Target, IS110 family transposase from Corynebacterium diphtheriae: MTYDYVIGMDVGKYFHHACVLDIDGTQVLSKRINQNEQSLRALFSAFSAYDHKVLVVVDQPNNIGRLTVTVAQDIGIDVRYLPSLAMRQLSRIHAGNAKTDIRDAYIIAHAAKNLPESLRSVDRVEEAFLQLK

Starting minibinder: PPPPPSARELLRQIIERLAPYRDRSPKLAAALPAYWFLANEEDEDELEEIIVRFARTVDGIMEEEVREAEARQ

All structures and binding outcomes here are computed predictions, not measurements.

## Candidate 1

Problem: Binder A34, in helix 2, rests against target L29 and F47. What's the verdict on A34V?

Solution: Very unfavourable, with far weaker predicted binding. No reliable pose emerges, so valine may be too bulky in this setting. The starting sequence remains the working design.

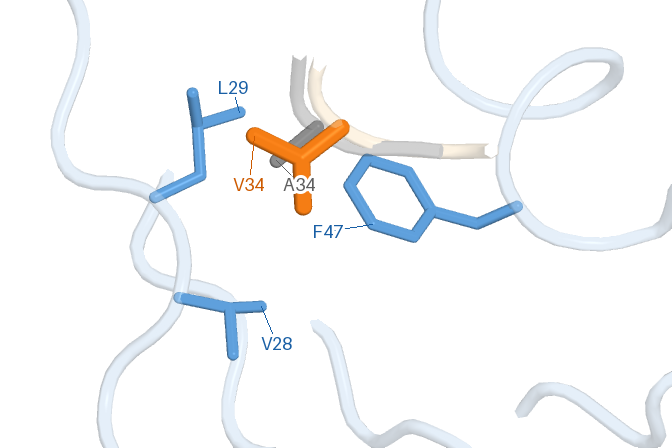
A34V beside target V28, L29 and F47, with the old side chain gray, the new one orange and target residues blue. The close-ups each come from a single predicted structure, whose polar contacts are dashed; the description keeps to bonds found in a majority of the models.

## Candidate 2

Problem: Binder P33 touches target F47, and A34 touches target L29 and F47; binder N40 and D45 lack steady contacts. Where does P33A+A34I+N40L+D45E stand against the working design?

Solution: Far behind in predicted binding, with no convincing pose. Isoleucine may crowd position 34, but its effect is not isolated.

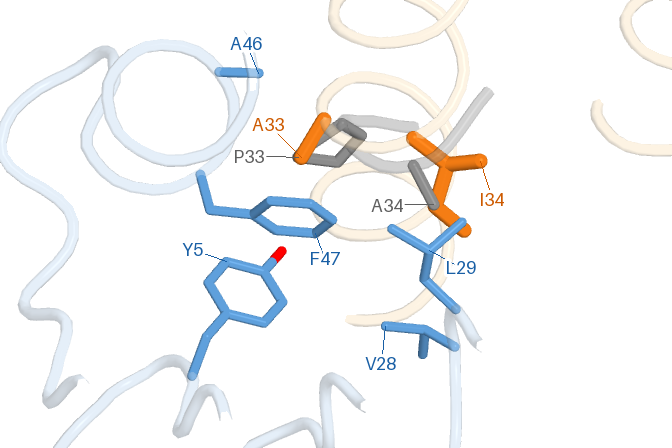
A34I and P33A near target Y5, V28, L29, A46 and F47.

## Candidate 3

Problem: Binder P26 and W36, in helix 2, make no lasting target contact. Suppose P26R+W36M were present: would the binder be poorer?

Solution: No, it is predicted to be better, and becomes the working design. R26 forms a salt bridge with target D24, and M36 meets target Y50; either could explain the gain. Binder A29 adds a backbone hydrogen bond to target Y5, and binder E41 trades target A42 for a salt bridge with K31. Binder F37 loses target K31 and A46.

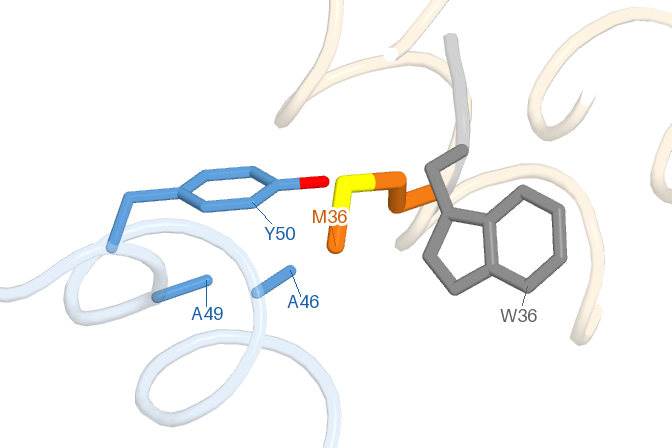
W36M near target A46, A49 and Y50.

## Candidate 4

Problem: Binder P33 lies against target Y5 and F47; binder D43 (loop) and G60 (helix 3) have no steady partners. Does P33S+D43P+G60V weaken or strengthen the grip?

Solution: It strengthens the modelled grip and is kept. S33 retains target F47 and hydrogen-bonds to the backbone of target A46, which proline cannot do. Binder R26 gains target I23, and binder A30 shifts its packing from target D22 to Y5 and V28. Binder A29 and M36 lose their links to target Y5 and Y50, respectively. Serine may help reseat the helix, though the other mutations could contribute.

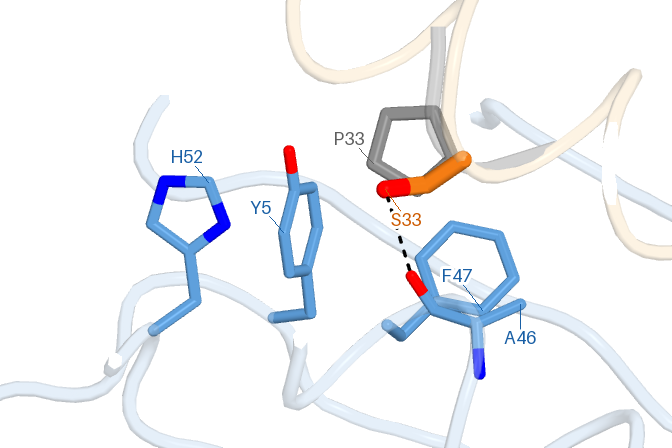
P33S near target Y5, A46, F47 and H52.

## Candidate 5

Problem: Binder S33 engages target A46 and F47, while binder A34 touches target L29. Good or bad for binding: S33L+A34I?

Solution: Very bad, by prediction, and no dependable pose is found. Leucine removes the hydrogen-bonding hydroxyl, and two larger neighbours probably overfill the space.

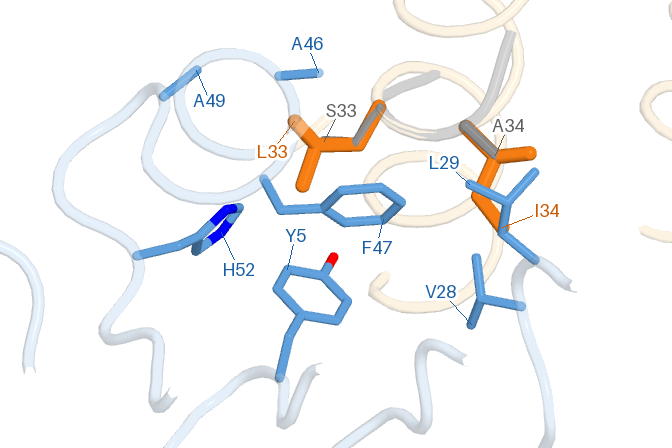
S33L+A34I laid onto the earlier pose, near target Y5, V28, L29, A46 and F47.

## Candidate 6

Problem: Binder V66, in helix 3, has no steady target contact. What's the verdict on V66A?

Solution: Favourable: predicted binding improves, and the mutation stays. A66 is also off the interface, so contacts do not explain the gain.

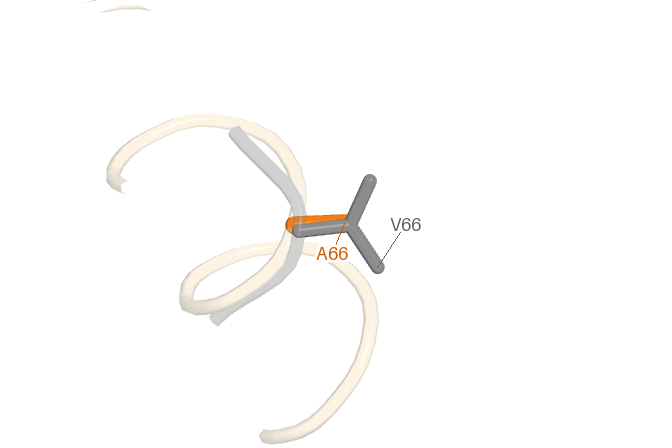
V66A, with no target residue close enough to draw.

## Candidate 7

Problem: Binder Q13 (helix 1), V52 and A55 (helix 3) lie off the interface. Where does Q13R+V52E+A55E stand against the working design?

Solution: Behind it in computed binding. No new residue engages the target; replacing two nonpolar side chains with charges might unsettle the binder's fold.

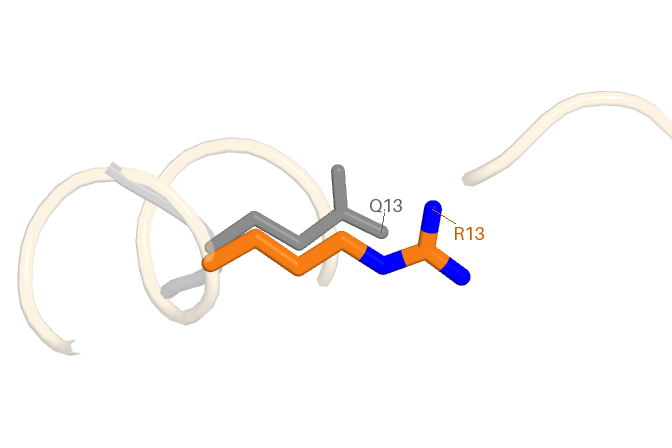
Q13R, with no target residue nearby.

## Candidate 8

Problem: Binder I14, in helix 1, has no regular target partner. Suppose I14R were present: would the binder be poorer?

Solution: No, it is predicted to be about as good. Arginine finds no partner either, and I14 stays.

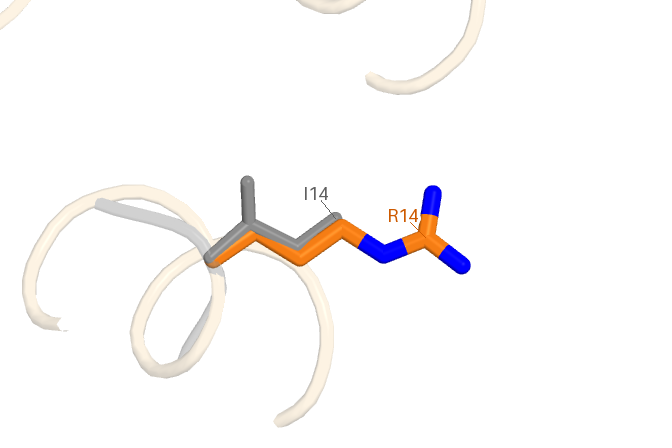
I14R, with no target residue in drawing range.

## Candidate 9

Problem: Binder A34 touches target L29; binder R17 (helix 1) and D59 (helix 3) lack steady contacts. Does R17E+A34V+D59A weaken or strengthen the grip?

Solution: It weakens the predicted grip and is dropped. Yet V34 reaches target V28, L29 and F47, and binder A19 gains target Y50. These contacts do not explain the loss, which might come from the two charge changes.

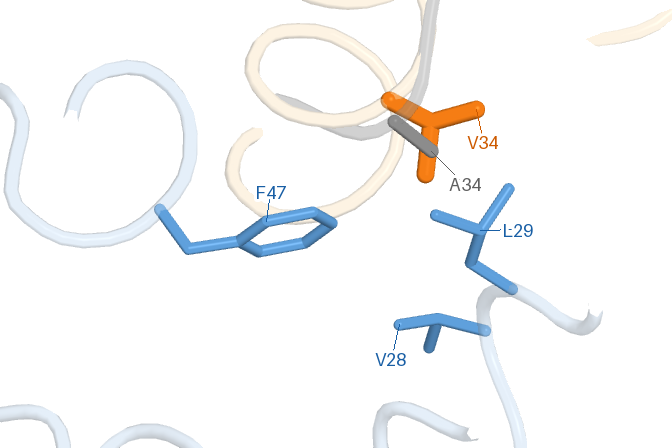
A34V beside target V28, L29 and F47.

## Candidate 10

Problem: Binder A34 still touches target L29; binder N40 (helix 2), I61 and E70 (helix 3) make no lasting contact. Good or bad for binding: A34V+N40A+I61L+E70A?

Solution: Good, by prediction, and all four carry forward. V34 nestles against target V28, L29 and F47, while A40 grazes target A42. Binder A19 gains target Y50, and binder M36 gains target A49 and Y50.

Valine plausibly fills the hydrophobic patch better, but candidates 1 and 9 suggest that context matters. Intervening mutations, perhaps P33S, may have made room for it, and its companions here may share the credit.

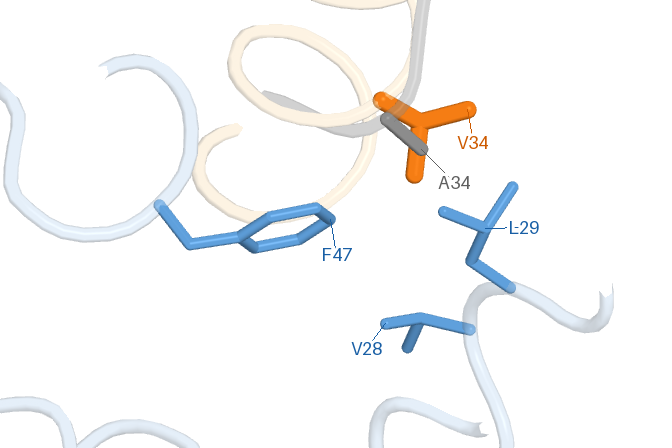
A34V with target V28, L29 and F47.

## Candidate 11

Problem: Binder R12, in helix 1, is off the interface. What's the verdict on R12K?

Solution: Neutral: predicted binding is essentially unchanged. Lysine preserves the charge and likewise has no target partner. R12 stays.

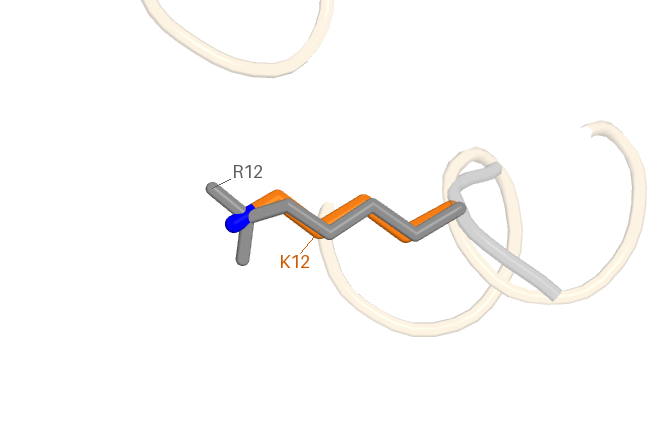
R12K, with no target residue nearby.

## Candidate 12

Problem: Binder V34 touches target V28, L29 and F47; M36 touches target A46, A49 and Y50; F37 touches target L29, I33, A42 and L43. Where does V34S+M36L+F37R stand against the working design?

Solution: Far behind in modelled binding, without a reliable pose. A hydroxyl and a positive charge probably suit this nonpolar surface poorly, although the three effects cannot be separated.

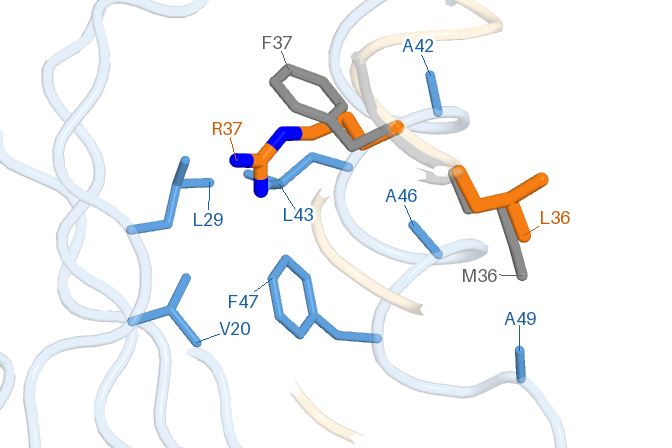
F37R and M36L laid onto the earlier pose, near target L29, A42, L43, A46, F47 and A49.

## Candidate 13

Problem: Binder I14 remains off the interface in the updated working design. Suppose I14R were present now: would binding suffer?

Solution: No, it is again expected to be about the same. R14 makes no steady target contact and is not adopted.

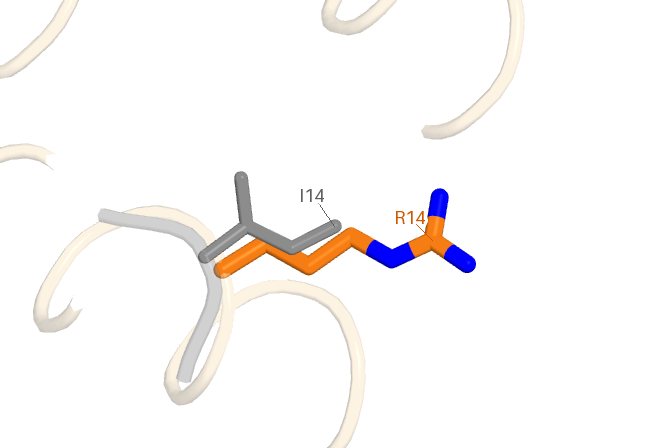
I14R, with no target residue close enough to show.

## Candidate 14

Problem: Binder E49, in helix 3, has no lasting target contact. Does E49A weaken or strengthen the grip?

Solution: Neither: the computed grip is essentially unchanged. Alanine makes no steady contact either, and the charge seems dispensable. E49 is retained.

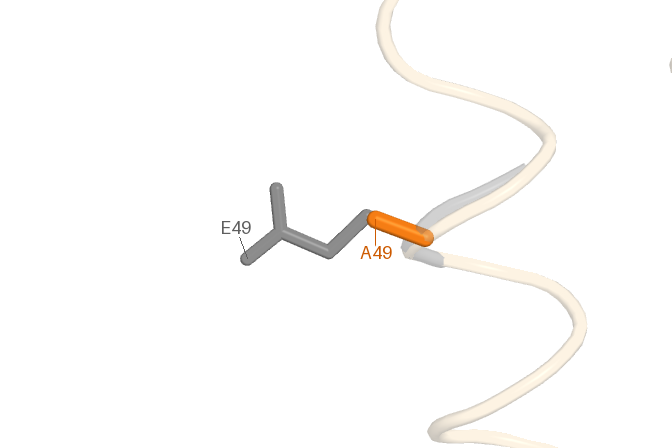
E49A, with no target residue nearby.

## Candidate 15

Problem: Binder L32 brushes target Y50, and binder V34 and F37 cover the nonpolar patch around target L29. Binder E41 hydrogen-bonds to target S39 and lies against it and A42. Good or bad for binding: L32F+V34S+F37Y+E41Q?

Solution: Very bad, by prediction. F32 has no steady contact, and S34 trades valine's packing for a hydrogen bond to the backbone of target V28. Y37 keeps target I33, A42 and L43 but loses L29, while Q41 preserves glutamate's contacts. Binder A19 and L38 lose target Y50 and K31, respectively. Reduced hydrophobic packing is the likely cause, though no single mutation can be blamed.

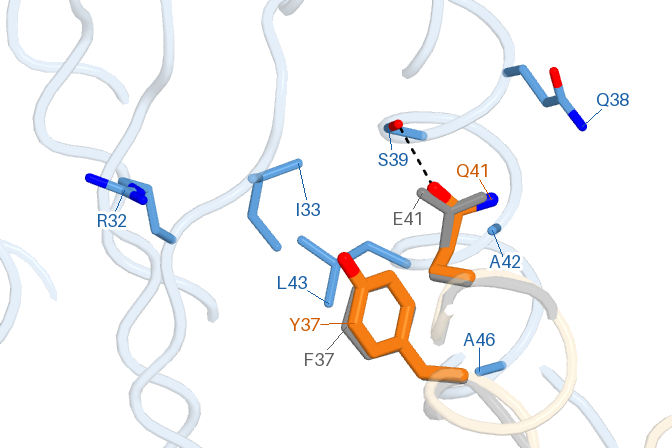
F37Y and E41Q near target I33, S39, A42 and L43.

## Candidate 16

Problem: Binder R26 leans on target I23 and forms a salt bridge with target D24. What's the verdict on R26H?

Solution: Very unfavourable, with much weaker predicted binding. H26 keeps target I23 but loses the salt bridge, probably because histidine is shorter and mostly uncharged. R26 stays.

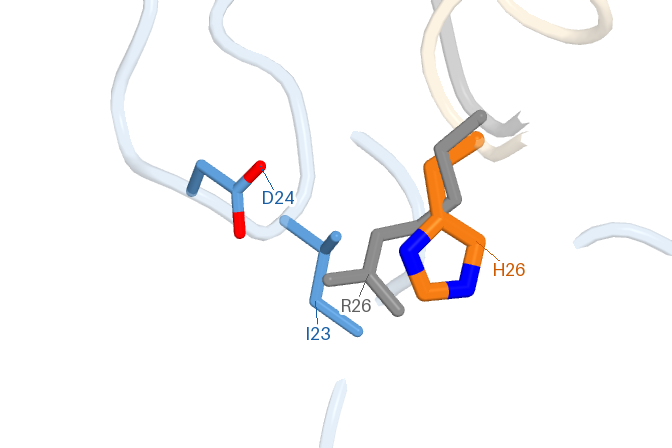
R26H beside target I23 and D24.

## What the target wants

The best design is candidate 10, predicted to bind far better than the start. It carries P26R+P33S+A34V+W36M+N40A+D43P+G60V+I61L+V66A+E70A.

Final sequence: PPPPPSARELLRQIIERLAPYRDRSRKLAAALSVYMFLAAEEPEDELEEIIVRFARTVDVLMEEEAREAAARQ

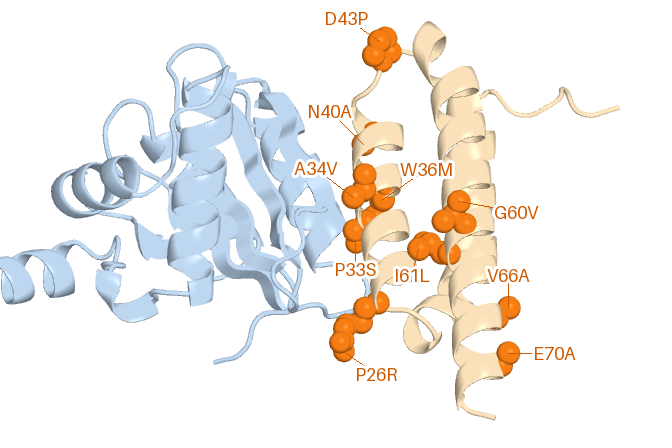
The final complex, with the target pale blue, the binder pale orange and side chains that differ from the start as orange spheres.

The predictions favour an interface carried by binder helix 2, with a nonpolar centre. Phenylalanine at 37 covers target L29, I33, A42 and L43. Valine at 34, given suitable surroundings, fits target V28, L29 and F47. Flexible methionine at 36 reaches target A46, A49 and Y50, the last also touched by binder A19 and R22.

Around this centre they favour polar partners, most clearly a long, positive side chain at 26 for target D24. A small hydrogen-bond donor at 33 suits the backbone of target A46. Binder A30, E41 and E42 add polar links to target Y5, S39 and K31, respectively, though none is tested alone.

The predictions argue against histidine at 26, and against combinations that put isoleucine at 34, crowd 33, or make 34 and 37 polar. Away from the interface, single mutations at 12, 14 and 49 make little difference, but V66A suggests that distant positions can still affect predicted binding.